# Fitting an antibody to a bacterial DUF4031 protein

This site asks a binder to satisfy several kinds of chemistry at once. Charged side chains and exposed backbone need polar partners, while neighbouring aliphatic and aromatic groups favour close nonpolar contact. The target is a bacterial DUF4031 domain-containing protein, and the binder is an antibody Fv.

Target sequence: MAVYVDPIREHPPFHDGNTLWCHMIADTEEELHAMAERIGMRREWYQGDHYDLRPAGRELALAYGAQEMSMRAMARPIG

Starting design: VH: QVQLVQSGAEVKKPGSSVKVSCKASGGNFLLSQFSWVRQAPGQGLEWMGGIAPHADSPNYAQKFQGRVTITADESTSTAYMELSSLRSEDTAVYYCAREAIREGSGFEFDIWGQGTMVTVSS VL: DIQMTQSPSTLSASVGDRVTITCRASQSISSALAWYQQKPGKAPKLLIYKASTLESGVPSRFSGSGSGTEFTLTISSLQPDDFATYYCQQAYTGSPTFGGGTKVEIK

A model of the two together, with the target as the first chain:
């Protein structure tokens, strides 16, 4: 079971003005929420299937054991 | 070599507030997560709360909810803890500490500041 | 909150003794248990994390064991530098909690 992050990409600014984000997903919802807690994300920031991470959050997730995944691989349907 | 250097000792009157600073050096501030732990004279360690600066996301122990405010300032690499409505039982040494950053680690603290004595007396 | 109960509160021992300190969690924390050493006037120092992994620079006479709810810190042959107070801490949740401490005193 694993947690994954894709590359940082530029996106239109959201409420806080940030434009650089990646996505964090996992094999299970429980693993996803555990990593989110580990790196200090609030549960209310959950998007229903992922968390959005700023660059430093991505580096923290990797430091705690998240794996890199391409955007193509992350978008692939999972049965 | 990350180091945490805290502000100096303070003497406060009941009902006032104290704000303790914790300056981090030798690391990447946004990759660090900080907690505040206090210790009353002759007593054990008590976690008060922490913050993840990258997400600006403080988390507080229930006992201190409503009296403690924890913040971080990236531009000065400094975390802060402010405790309001002080009472004599808030007399303690206040430590800042950094959560360990390694694969598979839990919420243990590998680096500690030197502590800040706060004395609350009339 | 996960409550941590540490025993004994105080123990007296001589140099060379085997010292055992126990820590009980109010619910399973898997192996997410840390041990700290604290000397008077000093900040705590991390000794052990993940129940049994020694922090770098910690002497091999220190060891930890346990999982779930029961954990043990052992000092195999007490040295003069080891007279201190020891704390366990659950590191399982983002709201960590500490045991009450064990003061190890010279007999």
């Amino acid at each position: 079971m694993a947690v994954y992050v894709d590359p940082i990409r530029e996106h239109p600014p959201f409420h806080d003005g940030n434009t650089l984000w990646c996505h964090m997903i996992a094999d299970t919802e429980e693993e996803l929420h555990a990593m989110a807690e580990r790196i200090g994300m609030r549960r209310e920031w959950y998007q229903g299937d992922h968390y959005d991470l700023r660059p430093a959050g991505r580096e923290l997730a990797l430091a705690y054991g998240a794996q890199e995944m391409s955007m193509r691989a992350m978008a692939r349907p999972i049965g | 070599q990350v180091q945490l250097v805290q502000s100096g000792a303070e003497v406060k009157k009941p009902g006032s507030s104290v704000k303790v600073s914790c300056k981090a050096s030798g690391g990447n501030f946004l990759l660090s997560q900080f907690s505040w732990v206090r210790q009353a004279p002759g007593q054990g360690l008590e976690w008060m709360g922490g913050i993840a600066p990258h997400a600006d996301s403080p988390n507080y122990a229930q006992k201190f909810q409503g009296r403690v405010t924890i913040t971080a300032d990236e531009s000065t690499s400094t975390a802060y803890m402010e405790l309001s409505s002080l009472r004599s039982e808030d007399t303690a040494v206040y430590y800042c500490a950094r959560e360990a950053i390694r694969e598979g680690s839990g919420f243990e603290f590998d680096i500690w500041g030197q502590g800040t004595m706060v004395t609350v007396s009339s | 909150d996960i409550q941590m109960t540490q025993s004994p509160s105080t123990l007296s021992a001589s140099v060379g003794d085997r010292v055992t300190i126990t820590c009980r969690a109010s619910q399973s924390i898997s192996s997410a248990l840390a041990w700290y050493q604290q000397k008077p006037g000093k900040a705590p120092k991390l000794l052990i994390y993940k129940a049994s992994t020694l922090e770098s620079g910690v002497p091999s006479r220190f060891s930890g064991s346990g999982s779930g709810t029961e954990f043990t810190l052992t000092i195999s042959s007490l040295q003069p530098d080891d007279f201190a107070t020891y704390y366990c801490q659950q590191a399982y949740t983002g709201s960590p909690t500490f045991g009450g401490g064990t003061k190890v005193e010279i007999k």

All structures and binding effects here are computed, not measured. H: and L: mark the antibody's heavy and light chains, each numbered sequentially, and residues without a prefix belong to the target. Each mutant is made from, and compared with, the best design so far.

## Mutant 1

Does H:S57->P + H:R102->Y favour binding or disfavour it?

Result: It strongly disfavours predicted binding, and no reliable complex emerges. Before the swaps, H:S57 in CDR-H2 hydrogen-bonds to the G40 backbone and rests against W45, while H:R102 in CDR-H3 grazes A63 and Y64. Proline removes the hydroxyl and may constrain the loop, but either swap could be responsible.

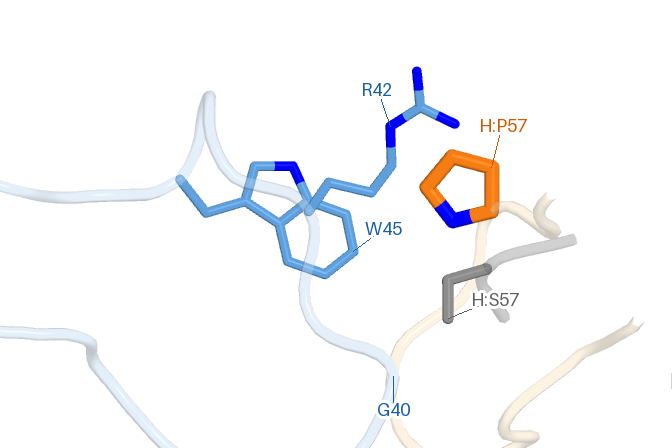
H:S57->P beside G40, R42 and W45, with the old side chain gray, the new one orange and target residues blue. Throughout, dashed lines are the polar contacts of just the one model drawn; the text goes by what most predictions agree on, which may be fewer bonds.

## Mutant 2

With a budget only for mutants that improve binding, does H:G104->I qualify?

Result: It doesn't; predicted binding goes down. The CDR-H3 glycine brushes Y64, whereas isoleucine finds no stable partner, and H:H54 loses contact with L60. The loop may need glycine's small size or backbone freedom.

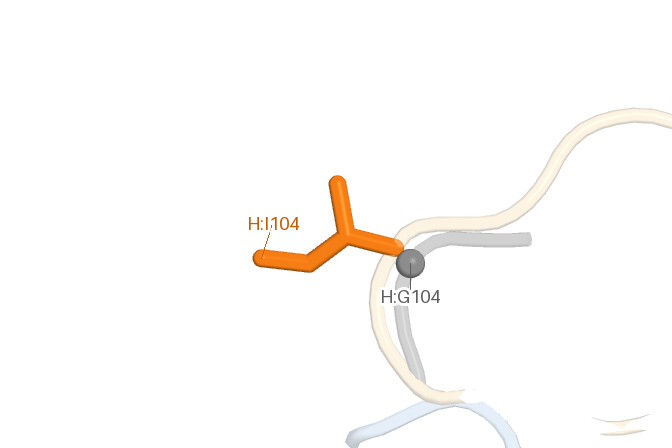
H:G104->I, with no target residue near enough to draw.

## Mutant 3

Is H:S57->G + H:A100->L an upgrade?

Result: No, a predicted downgrade. Glycine gives up serine's hydrogen bond to G40 and its packing against W45. In CDR-H3, leucine merely keeps alanine's backbone hydrogen bond to Y64. H:Q33, H:I101 and H:G104 all gain contacts with Y64, so extra contacts alone do not ensure a better design.

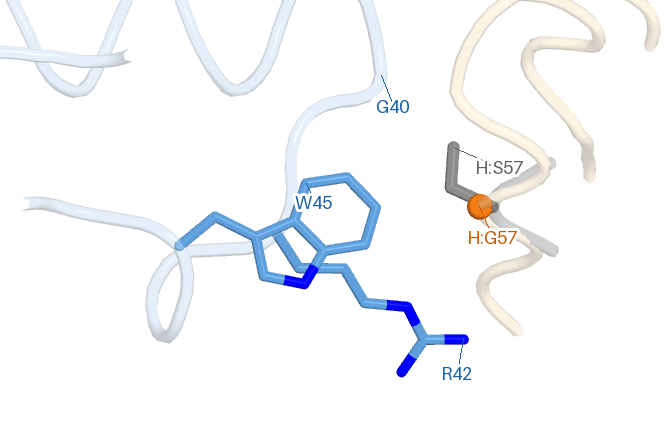
H:S57->G with G40, R42 and W45.

## Mutant 4

Is H:S105->D + H:G106->L predicted to strengthen or weaken binding?

Result: It is predicted to weaken it greatly, leaving no dependable pose. Both original CDR-H3 residues lightly touch R38, and H:S105 also skims Y64. Aspartate could in principle pair with arginine, but the added charge or bulk may not fit this stretch.

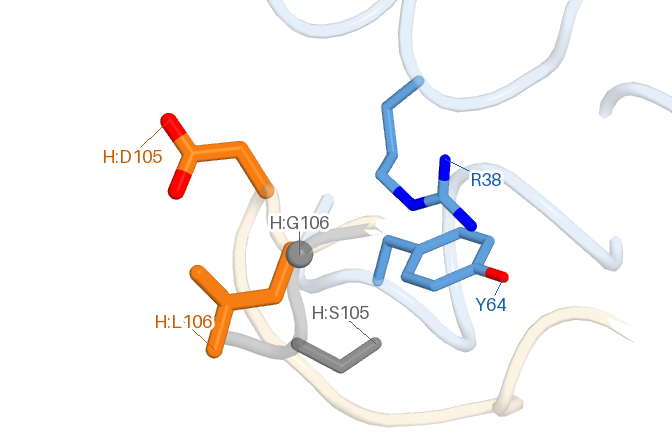
H:S105->D + H:G106->L laid onto the earlier design's pose, with R38 and Y64.

## Mutant 5

Is H:F107->L harmful or helpful?

Result: Very harmful, by the prediction, and the model cannot place the antibody with confidence. The CDR-H3 phenylalanine lies against E37 and R38 on a target helix. Leucine is also hydrophobic, so the loss suggests that the ring's broad, flat face matters.

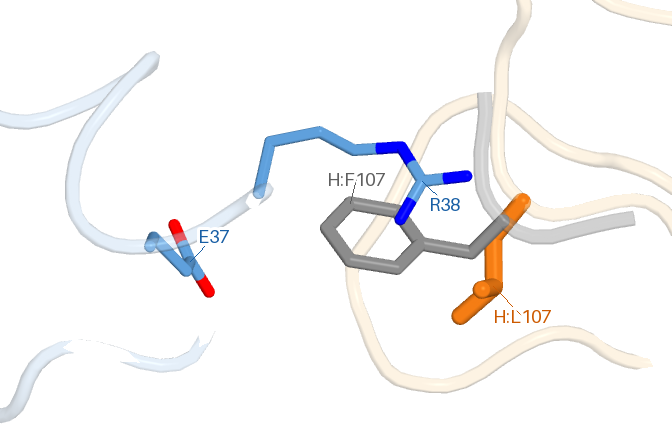
H:F107->L with E37 and R38.

## Mutant 6

Does H:R102->K + H:F107->M favour binding or disfavour it?

Result: It disfavours predicted binding. Lysine keeps arginine's charge and its faint contact with A63 and Y64. Methionine only grazes R38, where the ring covers both E37 and R38. New hydrogen bonds join H:Q33 to Y64 and H:A100 to R38, but H:A52 leaves G40. Losing the ring is a plausible cause, though it is not isolated here.

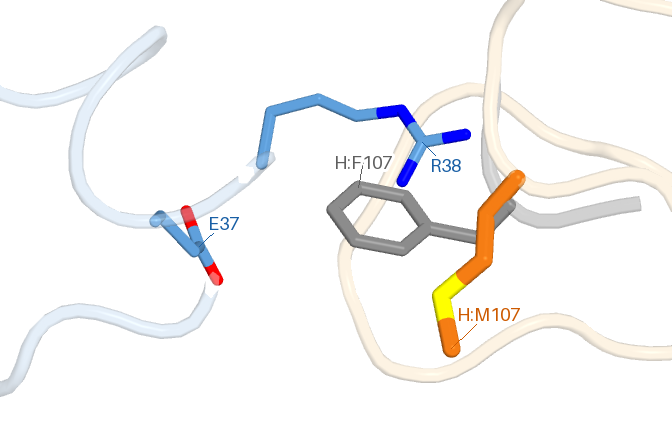
H:F107->M with E37 and R38.

## Mutant 7

If only improvements are worth making, does H:A55->L + H:G106->Q qualify?

Result: It doesn't; computed binding falls. In CDR-H2, leucine extends alanine's W45 contact to G40 and M41, while glutamine, like the glycine it replaces, only brushes R38. H:L30 loses A56 and H:A52 loses G40. H:Q33 trades L60 for a hydrogen bond to Y64, and H:L31 picks up L60. The added bulk may be displacing neighbours.

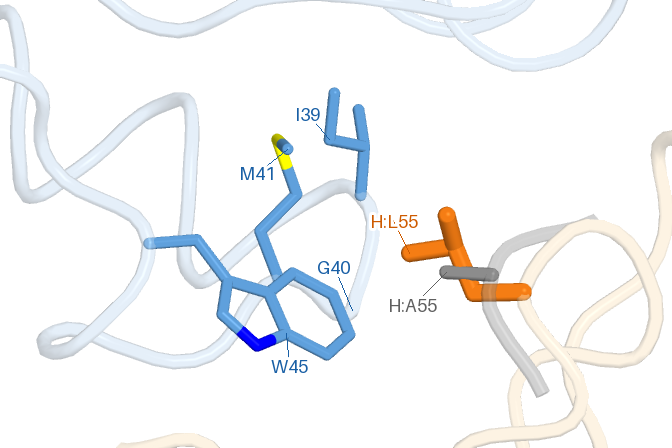
H:A55->L with I39, G40, M41 and W45.

## Mutant 8

Is H:I101->R + H:F107->Q an upgrade?

Result: No, a steep predicted downgrade with no credible pose. H:I101 sits loosely by L60, A63 and Y64, a largely nonpolar patch that probably suits arginine poorly. Glutamine also removes the ring from E37 and R38, so either swap may do the damage.

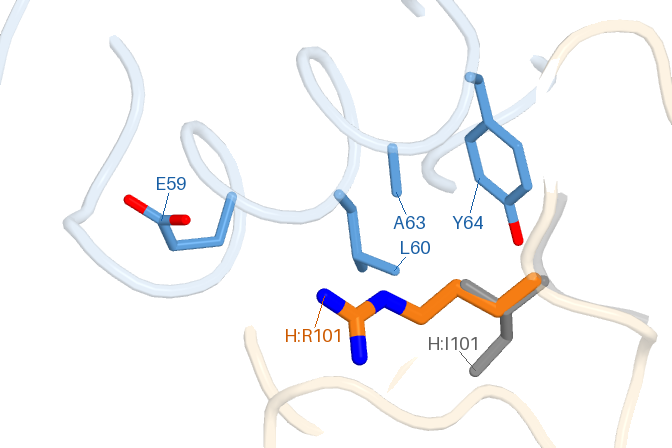
H:I101->R with E59, L60, A63 and Y64.

## Mutant 9

Is H:A55->V predicted to strengthen or weaken binding?

Result: It is predicted to strengthen it, and the swap is carried forward. Valine keeps the W45 contact, and its compact branch may fill the space better than alanine does. H:E103 now leans on Y64. H:S57 loses its G40 hydrogen bond and W45 packing, so those appear dispensable in this setting.

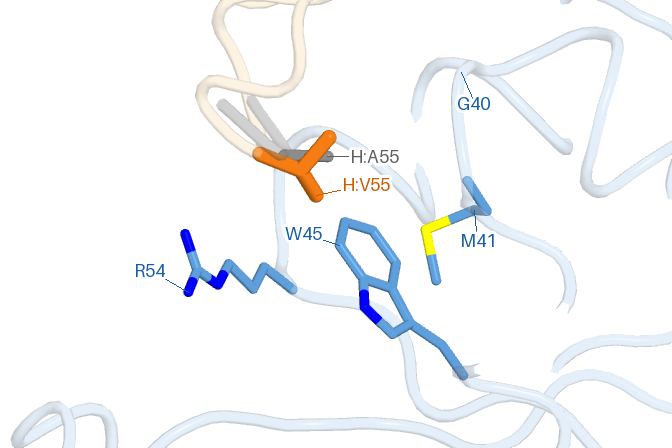
H:A55->V with G40, M41, W45 and R54.

## Mutant 10

Is H:L31->D + H:G104->R harmful or helpful?

Result: Severely harmful, in the model. The CDR-H1 leucine nestles against A56 and E59. Aspartate keeps only glancing contact and brings a negative charge near E59, which may repel it. Arginine gains a backbone hydrogen bond to Y64 that glycine lacks here, but H:E103 slips off that tyrosine.

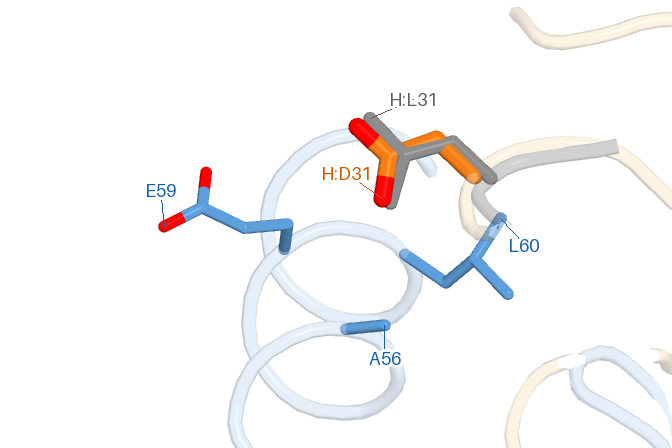
H:L31->D with A56, E59 and L60.

## Mutant 11

Does H:S105->A + L:G94->V favour binding or disfavour it?

Result: It favours predicted binding, and both swaps join H:A55->V in the best design so far. Alanine settles against Y64, which serine only skims. In CDR-L3, valine replaces glycine's backbone hydrogen bond to E37 with side-chain packing. Both add modest nonpolar contact, and the credit cannot be divided.

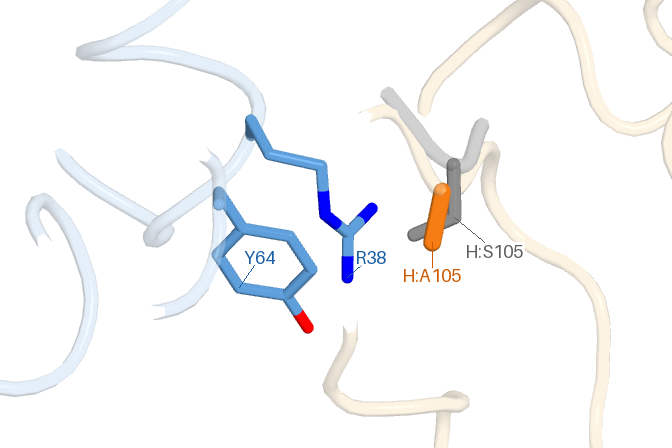
H:S105->A with R38 and Y64.

## Mutant 12

Does H:G104->F + H:A105->V earn a place in a budget reserved for improvements?

Result: It doesn't; predicted binding drops sharply and the pose becomes uncertain. In the best design so far, H:G104 forms a backbone hydrogen bond with Y64 and H:A105 fits against the same residue. Enlarging both may crowd the tyrosine or distort the loop.

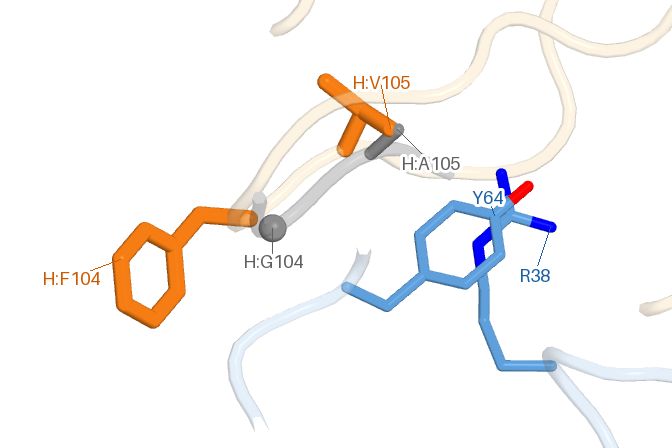
H:G104->F + H:A105->V with R38 and Y64.

## Mutant 13

Is H:G104->M + H:F107->S an upgrade?

Result: No, a large predicted downgrade. Methionine preserves the backbone bond to Y64, but serine scarcely reaches R38 and leaves E37 uncovered. H:Q33 and H:A52 both lose their hold on G40, and H:E103 loses Y64. The outcome agrees with the other swaps at both positions.

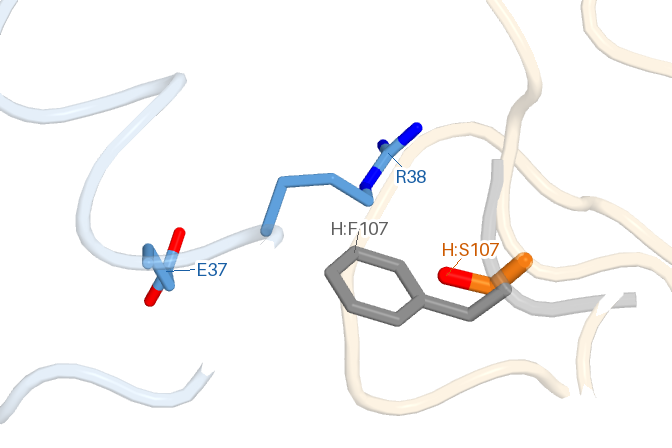
H:F107->S with E37 and R38.

## Mutant 14

Is H:A100->G predicted to strengthen or weaken binding?

Result: It is predicted to weaken it. The backbone hydrogen bond to Y64 survives and H:L31 gains L60, so the contacts do not explain the loss. Alanine may help hold the loop's shape.

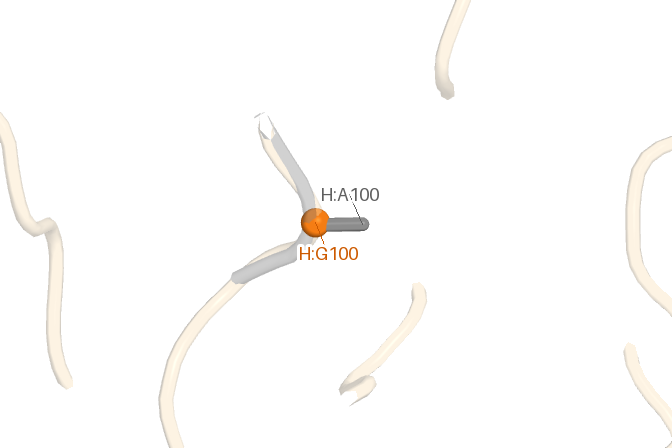
H:A100->G, with no target residue near enough to draw.

## Mutant 15

Is H:F34->L + H:P58->A harmful or helpful?

Result: Helpful, according to the prediction, and both swaps are kept. Position 34 in CDR-H1 makes no lasting target contact before or after. In CDR-H2, proline has none by this stage and alanine just brushes R42. However, H:L31, H:Q33 and H:I101 now close around L60, suggesting an indirect adjustment of the loops by one or both swaps.

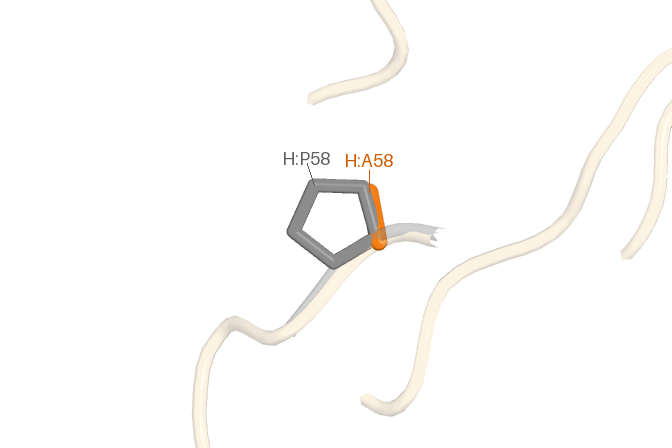
H:P58->A, with no target residue near enough to draw.

## Mutant 16

Does H:S57->N + H:E99->I favour binding or disfavour it?

Result: Neither, it seems; predicted binding is about level, and the swaps are not kept. Where serine makes only light contact, asparagine hydrogen-bonds to R42 and the G40 backbone and lies against R42 and W45. Isoleucine forfeits the CDR-H3 salt bridge to R38 and only grazes Y64. H:Q33 gains a hydrogen bond to Y64, and H:A105 one to R38. The gains and the loss may cancel.

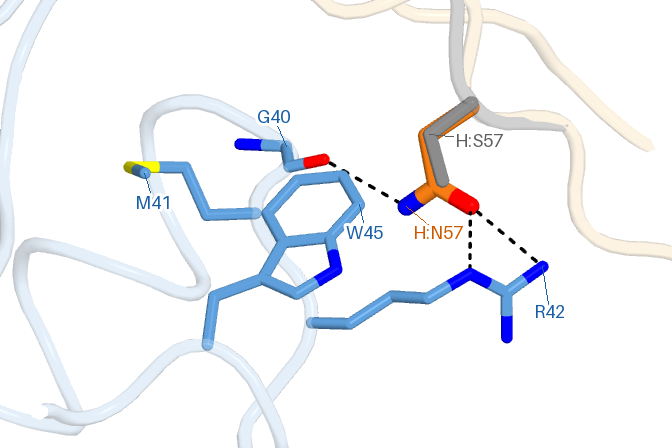
H:S57->N with G40, M41, R42 and W45.

## What this target wants

The best design overall is mutant 15, carrying H:F34->L + H:A55->V + H:P58->A + H:S105->A + L:G94->V. It is predicted to bind far better than the starting design, with a confidently modelled interface.

Final design: VH: QVQLVQSGAEVKKPGSSVKVSCKASGGNFLLSQLSWVRQAPGQGLEWMGGIAPHVDSANYAQKFQGRVTITADESTSTAYMELSSLRSEDTAVYYCAREAIREGAGFEFDIWGQGTMVTVSS VL: DIQMTQSPSTLSASVGDRVTITCRASQSISSALAWYQQKPGKAPKLLIYKASTLESGVPSRFSGSGSGTEFTLTISSLQPDDFATYYCQQAYTVSPTFGGGTKVEIK

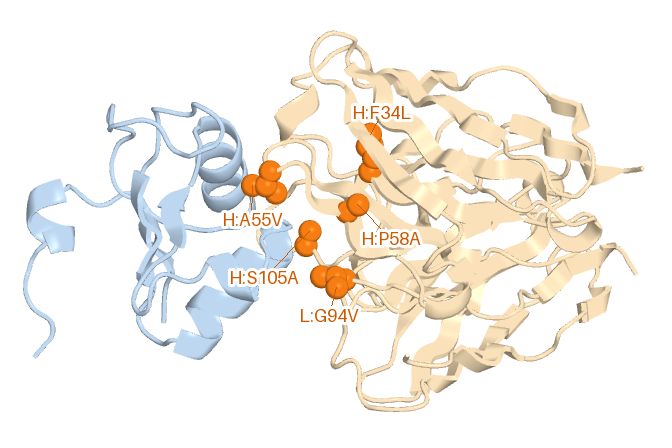
The final complex, with the target pale blue, the binder pale orange and side chains that differ from the start as orange spheres.

The predictions favour phenylalanine at H:107 against E37 and R38, and compact nonpolar side chains elsewhere: H:V55 against W45 and, as a pair, H:A105 against Y64 with L:V94 against E37. H:L30, H:L31 and H:I101 cover the hydrophobic patch at A56 and L60, helped perhaps indirectly by the H:L34 and H:A58 pair.

Much of the modelled polar recognition involves the target's backbone. H:Q33 bonds to R38 and G40, H:H54 to I39 and R54, and H:E103 to A63. The H:A100 backbone bonds to Y64, and H:E99 forms a salt bridge with R38, although one mutant loses that bridge without a net cost.

The predictions argue against replacing H:F107, H:G104 or H:A100. They also discourage bulk at H:105 and H:106, leucine at H:55 and charge at H:31 or H:101, though these warnings rest on paired swaps.